The target is a deaminase from Actinomycetes, possibly one domain of it.

Target sequence: MSSYLDFFAEFAVTGMVLGVGLGSRPDDWPGTLGDDFHEASWTDHHLVRQFGFIDANFHDGSGEWICDHVNVRPGQMHRFDDMVPKAIGIRYGSFPRRLPFEDVANRLVGAGVEIHHVSRMNMACLEEYWIPEGKVMFSLISEYQREDFPALRLDDVWTATTTTGVDLRAEQLTRYR

Starting minibinder sequence: KKALSMQLVVYDGLIMYRFDYDDDFIGVAYLDPDTGEFVLIAPNDDGELDVYTFKEFKDIVDFLRR

Predicted structure:
Amino acid sequence: MSSYLDFFAEFAVTGMVLGVGLGSRPDDWPGTLGDDFHEASWTDHHLVRQFGFIDANFHDGSGEWICDHVNVRPGQMHRFDDMVPKAIGIRYGSFPRRLPFEDVANRLVGAGVEIHHVSRMNMACLEEYWIPEGKVMFSLISEYQREDFPALRLDDVWTATTTTGVDLRAEQLTRYR
Amino acid sequence: KKALSMQLVVYDGLIMYRFDYDDDFIGVAYLDPDTGEFVLIAPNDDGELDVYTFKEFKDIVDFLRR
Repeated sequence: MSSYLDFFAEFAVTGMVLGVGLGSRPDDWPGTLGDDFHEASWTDHHLVRQFGFIDANFHDGSGEWICDHVNVRPGQMHRFDDMVPKAIGIRYGSFPRRLPFEDVANRLVGAGVEIHHVSRMNMACLEEYWIPEGKVMFSLISEYQREDFPALRLDDVWTATTTTGVDLRAEQLTRYR
Repeated sequence: KKALSMQLVVYDGLIMYRFDYDDDFIGVAYLDPDTGEFVLIAPNDDGELDVYTFKEFKDIVDFLRR
């Protein structure tokens, strides 16, 4: 039986939401998550389709929109009843209002997944965890954000983001658990 | 009271951090690999883009909260 923790763990190790992710096209996403999305463009070359707490981001560098990152935003789950797309709720059940990172981390460690704490001196205000298997960065609520989001707590997951552009050196990574 | 949000994004193949007050864009920052400093690009009151540099990421957050 799948749960909401399975959703986040599967995203962490695959970089995908129900089988779609990096390299996909905009039309692949409504076929998976349904037609209830908001579309916006912040530049001529950047397009986003928002399916509740999921942002599928696309870049047009060659005349085609290609997904170049996915944001999953559990920090938004408390805001509205429909932040979880229906297709995801059907598969994984009910989702909580907050996602403490420890809960995801326990599931990942229990499955033998590598987790690395990211530490850079000039970025010490951030709390970030890197999961190489899915190329996903978890960003947590830090002290610098805590007063902005009173419904959340320190070390709740704010976002989990796919990226292939992260250049992390071994000295910046500490194996977590 | 507007909430400052920060989201890791990938624009033009470059890792950046996008800042919004609630849903309103207020700036984007990246680490300049040549200088080792952070560059913030943010609109001014005239709608033109200003460029700022900072040694530490937290200084960007402090600047944006002013």

All structures and binding effects here are computed estimates, and none has been tested by experiment.

## Mutant 1

The first mutant changed four binder residues: Leu4Ile, Met6Ser, Phe38Tyr and Phe57Leu. The backbones of loop residues Leu4 and Met6 had hydrogen-bonded to the target's Asp148 and Trp158, respectively. Phe38, in the fourth strand, and Phe57, in the helix, had both rested against target Met123.

Predicted binding was much weaker, and no reliable bound structure emerged. Shortening Met6 and Phe57 may have removed nonpolar contact, but no single substitution could be blamed.

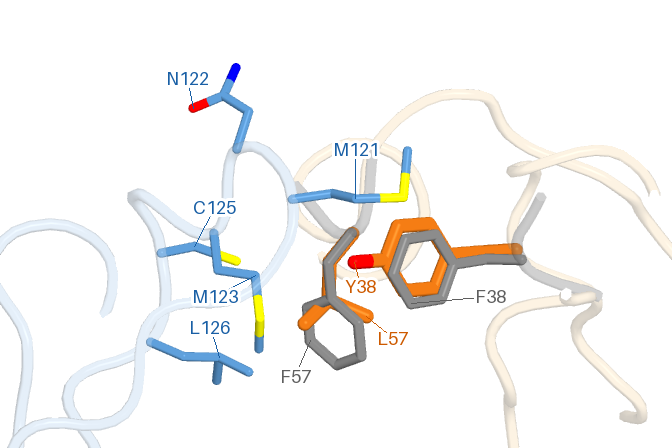
Phe57Leu and Phe38Tyr near target Asn122, Met123, Cys125 and Leu126, with old side chains gray, new ones orange and target residues blue. Each close-up shows one of several predicted models, with close polar atoms joined by dashes; the text counts only contacts that most of the models share.

## Mutant 2

Ser5Pro altered a binder loop residue that lay against the target's Trp158.

The mutant was far inferior by the score and could not be placed with confidence. Proline restricts the backbone and removes its amide hydrogen, which this loop, with its existing neighbors, may have tolerated poorly.

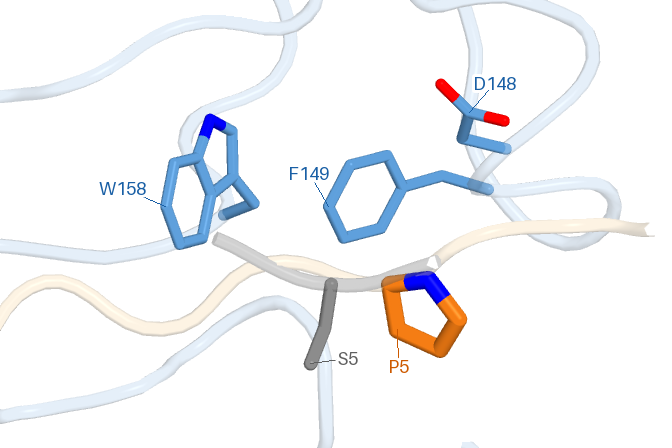
Ser5Pro with target Asp148, Phe149 and Trp158.

## Mutant 3

Val10His, Tyr11Val, Asp12His and Phe38Val came together. In the binder's first strand, Val10 had contacted target His69 and Thr163, while Tyr11 had touched His46 and hydrogen-bonded to Trp42. Asp12 had only grazed the target, and Phe38 had leaned on its Asn122 and Met123.

Predicted binding was weaker. His10 added a hydrogen bond to target Thr163, but Val11 lost both of those tyrosine interactions, and Val38 scarcely reached its partners. Binder Leu8 also lost its backbone bond to target Asn71. Together, these losses probably outweighed the gains.

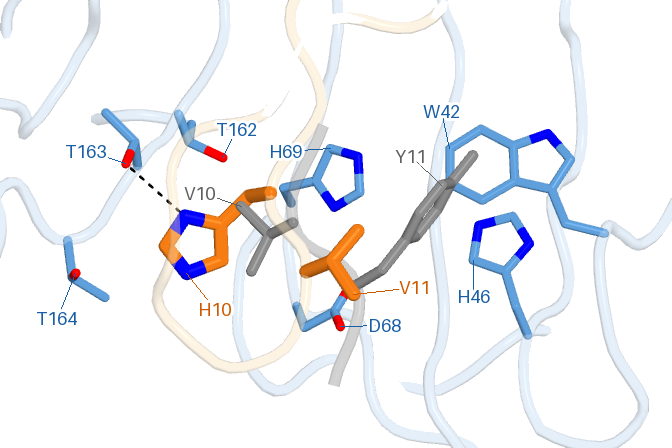
Val10His and Tyr11Val among target Trp42, His46, His69, Thr163 and Thr164.

## Mutant 4

Phe57Tyr added a hydroxyl to the binder ring that sat against target Met123, Cys125 and Leu126.

Predicted binding became much weaker, with no dependable pose. This nonpolar patch probably offered the hydroxyl too little room or no hydrogen-bond partner.

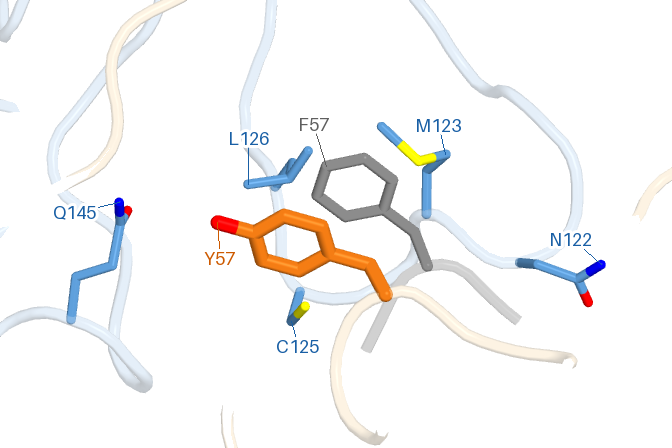
Phe57Tyr beside target Asn122, Met123, Cys125 and Leu126.

## Mutant 5

Leu31Phe enlarged a residue in the binder's third strand that had no consistent target contact.

By the score, the mutant was level with the incumbent, which was retained. The ring only brushed target Asn122, apparently too lightly to matter.

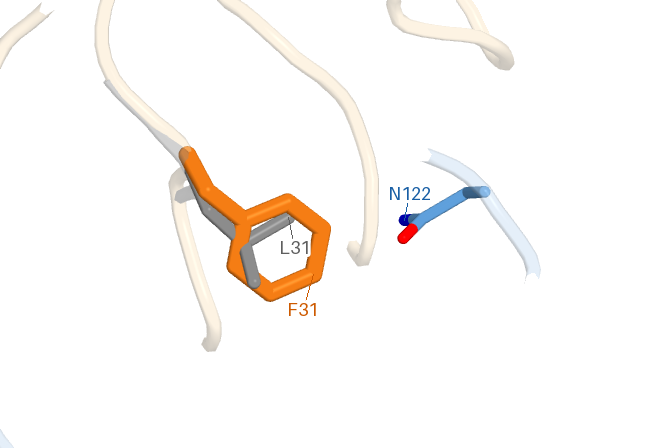
Leu31Phe near target Asn122.

## Mutant 6

This mutant combined Met6Lys, Gln7His, Arg18Tyr and Phe38Lys. The binder's Met6 had touched target Leu126, Gln7 had hydrogen-bonded to Asn71, Arg18 had skimmed Trp42, and Phe38 had contacted Asn122 and Met123.

It was far inferior by the score and gave no trustworthy complex. Placing two charged lysines beside nonpolar target residues was a plausible cost, although the four effects could not be separated.

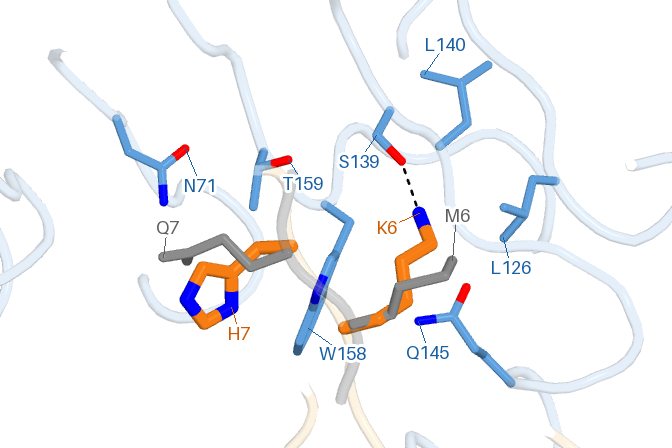
Met6Lys and Gln7His near target Asn71, Leu126 and Trp158.

## Mutant 7

Leu8Gln, Val10Ser and Tyr11Val changed the binder's first strand, alongside Phe38Met. Leu8 had nestled against target Met137 and Thr161, Val10 against His69 and Thr163, Tyr11 against Trp42 and His46, and Phe38 against Asn122 and Met123.

Much weaker binding was predicted, and the binder's position was uncertain. Polar side chains at 8 and 10 may have stripped away the hydrophobic contact supporting the strand's backbone hydrogen bonds.

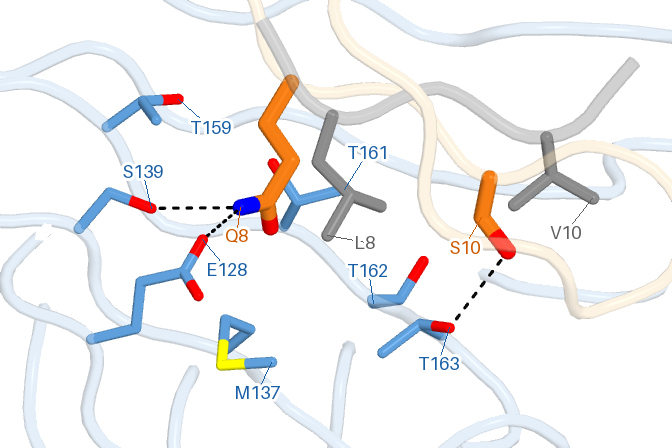
Leu8Gln and Val10Ser facing target Met137, Thr161 and Thr163.

## Mutant 8

The substitutions were Ala3Tyr, Val10Ile, Asp12Glu and Arg65Gly. Binder Ala3 had touched target Asp148 and Phe149, Val10 had touched His69 and Thr163, and Asp12 had lain at the fringe. Arg65, in the helix, had formed a salt bridge with target Asp148 and a hydrogen bond to the Tyr144 backbone.

The mutant proved far inferior by the score, without a credible pose. Glycine cannot make either arginine interaction and tends to destabilize helices, making it a suspect, though it was never tested alone.

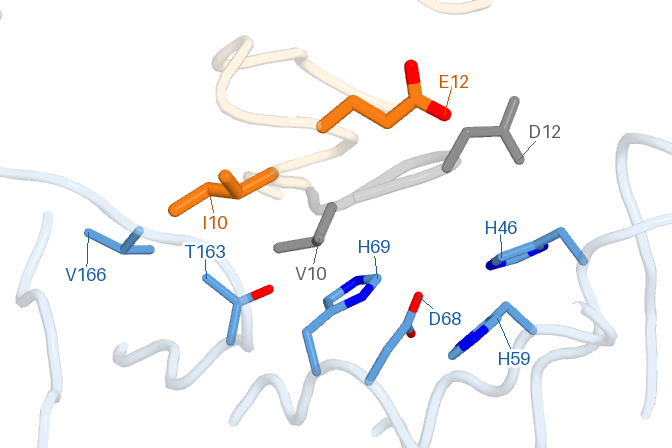
Val10Ile and Asp12Glu near target His46, His59, His69 and Thr163.

## Mutant 9

Val61Glu put an acid on the binder's helix where valine had pressed against target Tyr144.

Predicted binding was much weaker, and no bound arrangement was reliable. A carboxylate is costly to shield from water and was probably a poor partner for the aromatic ring.

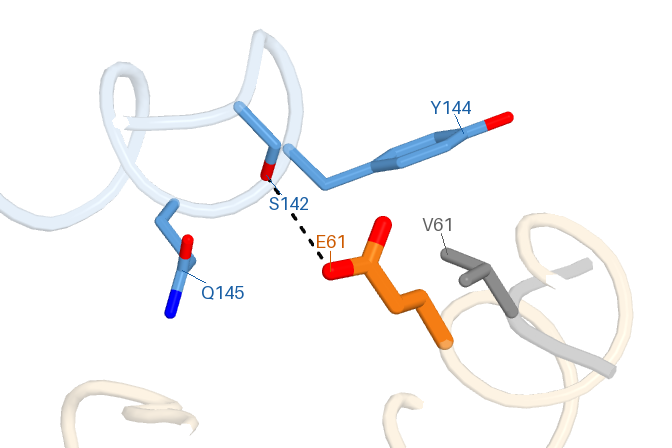
Val61Glu beside target Ser142, Tyr144 and Gln145.

## Mutant 10

Arg18Gln removed a charge from the binder's second strand, where arginine had only lightly touched target Trp42.

The mutant was inferior by the score. Glutamine touched Trp42 just as lightly, while binder Gln7 lost its hydrogen bond and packing with target Asn71. The effect may have been indirect, since the local contacts did not explain it.

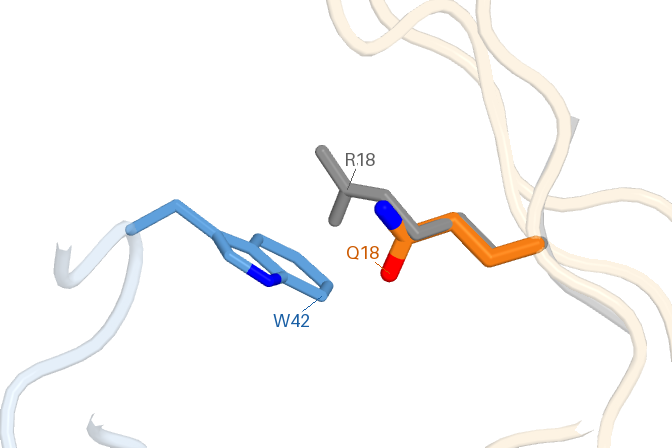
Arg18Gln next to target Trp42.

## Mutant 11

Leu4Val, Val9Phe, Leu31Trp and Lys58Glu were made together. The binder's Leu4 had bonded through its backbone to target Asp148, Val9 had contacted His69, and Lys58 had lain along Cys125 and Tyr144. Leu31 had lacked a steady partner.

Predicted binding was far weaker, with no convincing placement. Crowding by the new rings or the charge reversal in the helix could have contributed.

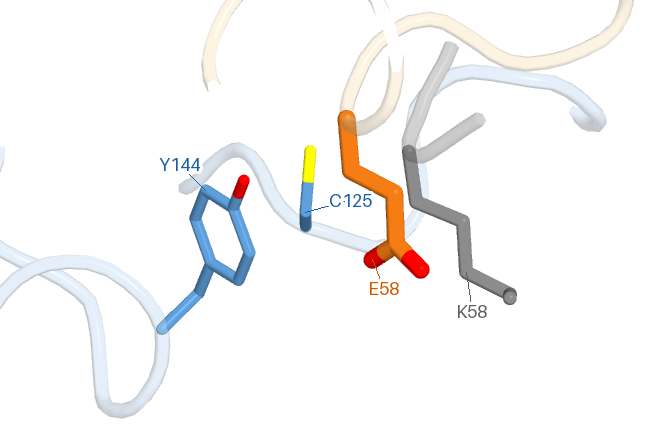
Lys58Glu with target Cys125 and Tyr144.

## Mutant 12

This mutant carried Gln7Ser, Val10Asp, Asp12Tyr and Phe38Trp. Binder Gln7 had hydrogen-bonded to target Asn71, Val10 had contacted His69 and Thr163, Asp12 had grazed His46 and His59, and Phe38 had met Asn122 and Met123.

By the score it was far inferior, and its pose remained unresolved. Aspartate suits strands poorly and may have been repelled by target Asp68, but the other substitutions could also have mattered.

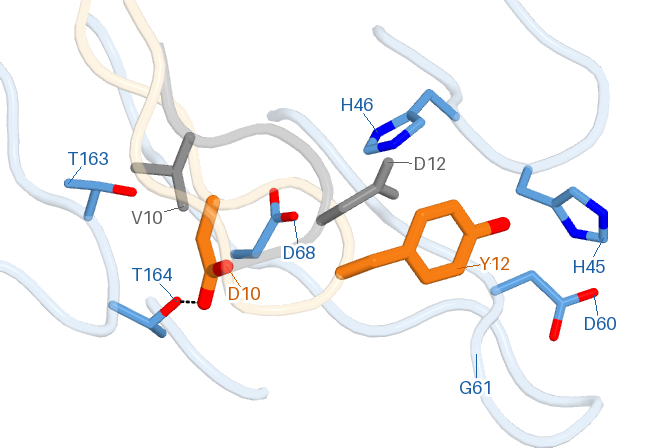
Val10Asp and Asp12Tyr near target His46, Asp68 and Thr163.

## Mutant 13

Leu31Asn placed a small polar side chain in the binder's third strand, where leucine had made no lasting target contact.

Predicted binding was stronger, and this mutant became the incumbent. Asn31 made no steady contact either, but binder Gly13 gained a backbone hydrogen bond to target Thr164, and Leu14 now touched Asp167. The benefit was presumably indirect, perhaps a small change in how the binder's sheet sat.

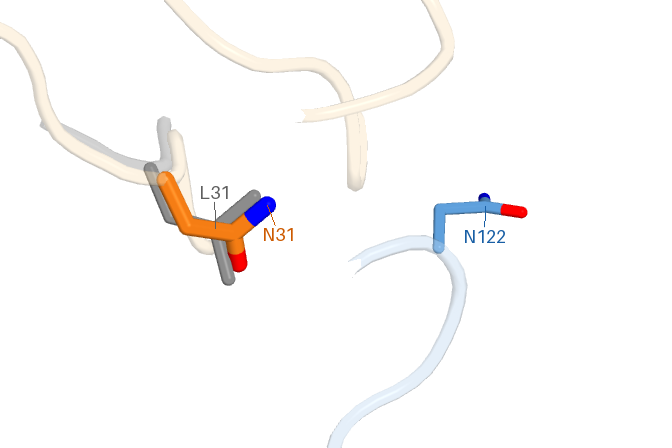
Leu31Asn near target Asn122.

## Mutant 14

On the Asn31 incumbent, Phe57Met replaced the binder ring that contacted target Met123, Cys125 and Leu126. Phe57 had also shared a backbone hydrogen bond with target Asn122.

Predicted binding was essentially unchanged, so the incumbent stayed. Methionine kept the Cys125 and Leu126 contacts but lost the other two. Set beside the tyrosine result, this suggested that nonpolar character and fit mattered more here than aromaticity.

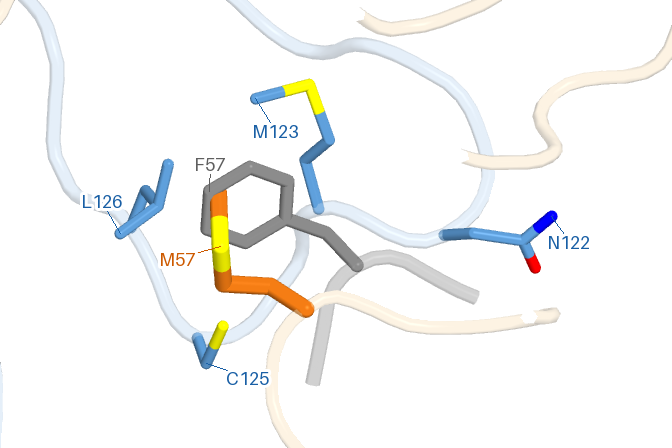
Phe57Met against target Asn122, Met123, Cys125 and Leu126.

## Mutant 15

Leu14Gln changed a residue in the binder's second strand that rested on target Asp167.

The mutant was comparable by the score and was not adopted. Glutamine hardly reached Asp167, while binder Tyr11 and Asp12 gained hydrogen bonds to target Trp42 and His59, respectively. These may have offset the packing lost here and at binder Ile15 and Arg18.

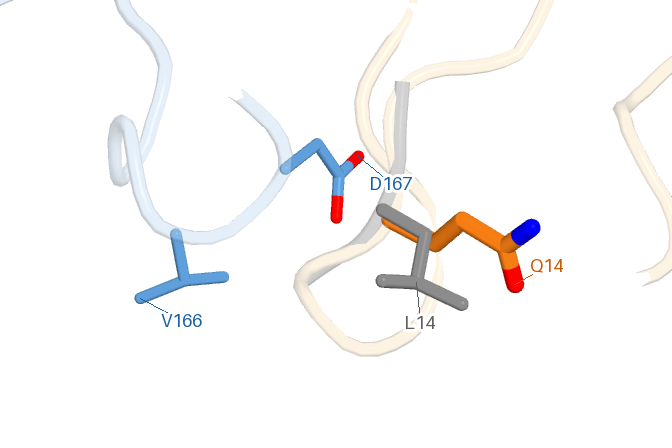
Leu14Gln beside target Val166 and Asp167.

## Mutant 16

Ala3Leu, Ser5Pro and Met6Pro changed the binder's N-terminal loop, and Ile15Val its second strand. Ala3 had touched target Asp148 and Phe149, Ser5 had grazed Phe149 and Trp158, and Met6 had contacted Leu126 and bonded through its backbone to Trp158. Ile15 had lain against target Thr163, Asp167 and Leu168.

Predicted binding was much stronger, and all four substitutions joined Asn31 in the new incumbent. Pro5 now packed against target Gln145, Phe149 and Trp158 and took over the backbone bond to Trp158. Binder Leu4 settled on the same two rings, and Lys2 bonded to the target's Asp148 backbone. Leu3 and Pro6 made only faint contact, while Val15 contacted target Gly165 and Val166.

The paired prolines may have stiffened the loop in a shape suited to the aromatic patch. Ser5Pro alone had been far inferior on the starting design, so its effect seemed to depend on context, and no one substitution could take the credit.

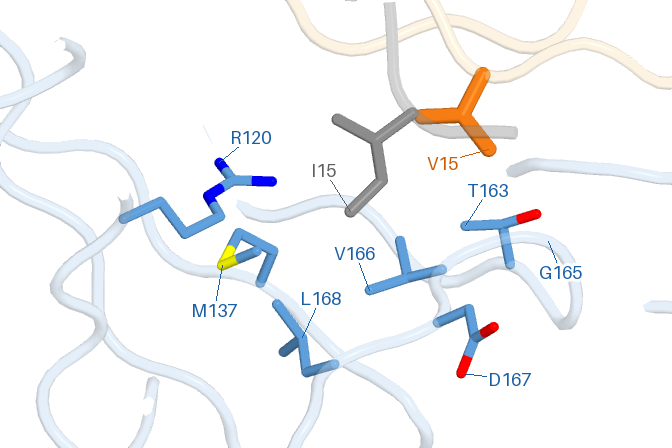
Ile15Val among target Thr163, Gly165, Val166, Asp167 and Leu168.

## Mutant 17

Gln7Glu charged a binder strand residue that had hydrogen-bonded to target Asp55 and Asn71.

Predicted binding held about steady, and the incumbent remained. Glutamate gave up those bonds and formed a salt bridge with target Arg73, but also sat near the like-charged Asp55. The gain and the costs probably canceled.

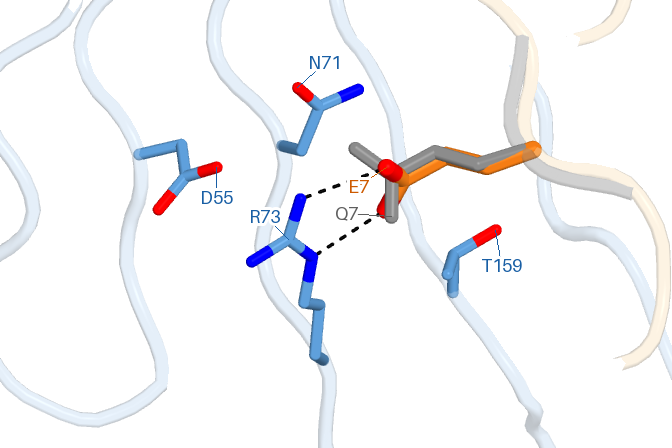
Gln7Glu with target Asp55, Asn71, Arg73 and Thr159.

## Mutant 18

Leu4Phe, Phe38Val, Glu56Arg and Lys58Arg were combined. Binder Leu4 had rested on target Phe149 and Trp158, Phe38 on Asn122 and Met123, Glu56 on Asn122, and Lys58 on Cys125 and Tyr144.

The mutant was far inferior by the score. Phe4 added contact with target Arg79, but Val38 lost Met123, Arg56 scarcely met Asn122, and both Arg58 and binder Phe57 lost Cys125. Looser packing along this target loop was a likely cause, although no substitution was isolated.

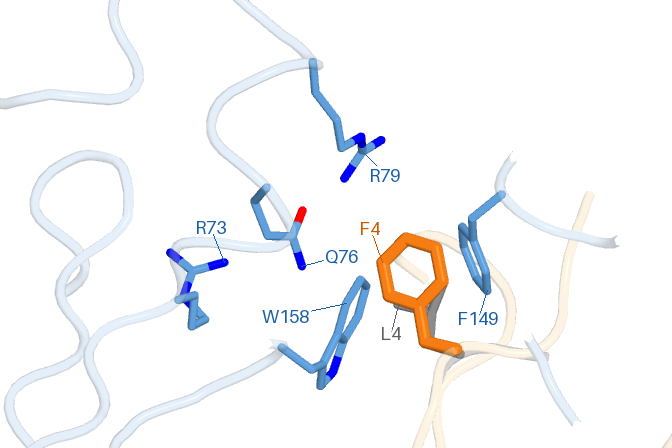
Leu4Phe near target Arg79, Phe149 and Trp158.

## The resulting design

Mutant 16 was best overall, with a confidently modeled interface and much stronger predicted binding than the start. It carried Ala3Leu, Ser5Pro, Met6Pro, Ile15Val and Leu31Asn.

Final sequence: KKLLPPQLVVYDGLVMYRFDYDDDFIGVAYNDPDTGEFVLIAPNDDGELDVYTFKEFKDIVDFLRR

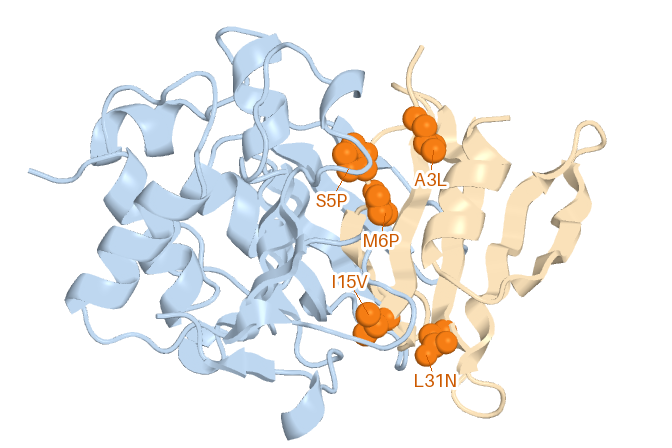
The whole final complex, with the target pale blue, the binder pale orange and side chains that differ from the start as orange spheres.

## What the target wanted

The predictions favored a binder strand whose Leu8 and Val10 made backbone hydrogen bonds to target Asn71 and His69, with nonpolar side chains against Met137, Thr161 and Thr163. Position 7 accepted glutamine or glutamate. Before that strand, the favored loop laid Leu4 and Pro5 on target Phe149 and Trp158, with Pro5 succeeding only alongside other substitutions, including Pro6.

Around target Met123, Cys125 and Leu126, the models favored phenylalanine or methionine at binder position 57. The best design also kept Phe38 there, along with Tyr17, which hydrogen-bonded to target Arg120 and Glu128. On the binder's helix, Lys58 and nonpolar Val61 covered target Tyr144, while Arg65 paired with Asp148. Away from direct contact, asparagine was preferred at 31.

The clearest things to avoid, by prediction, were tyrosine at 57, glutamate at 61, glutamine at 18 and a lone proline at 5 in the starting loop. Every mutant that replaced Val10 or Phe38 was also inferior, but each carried other substitutions, so those warnings were less certain.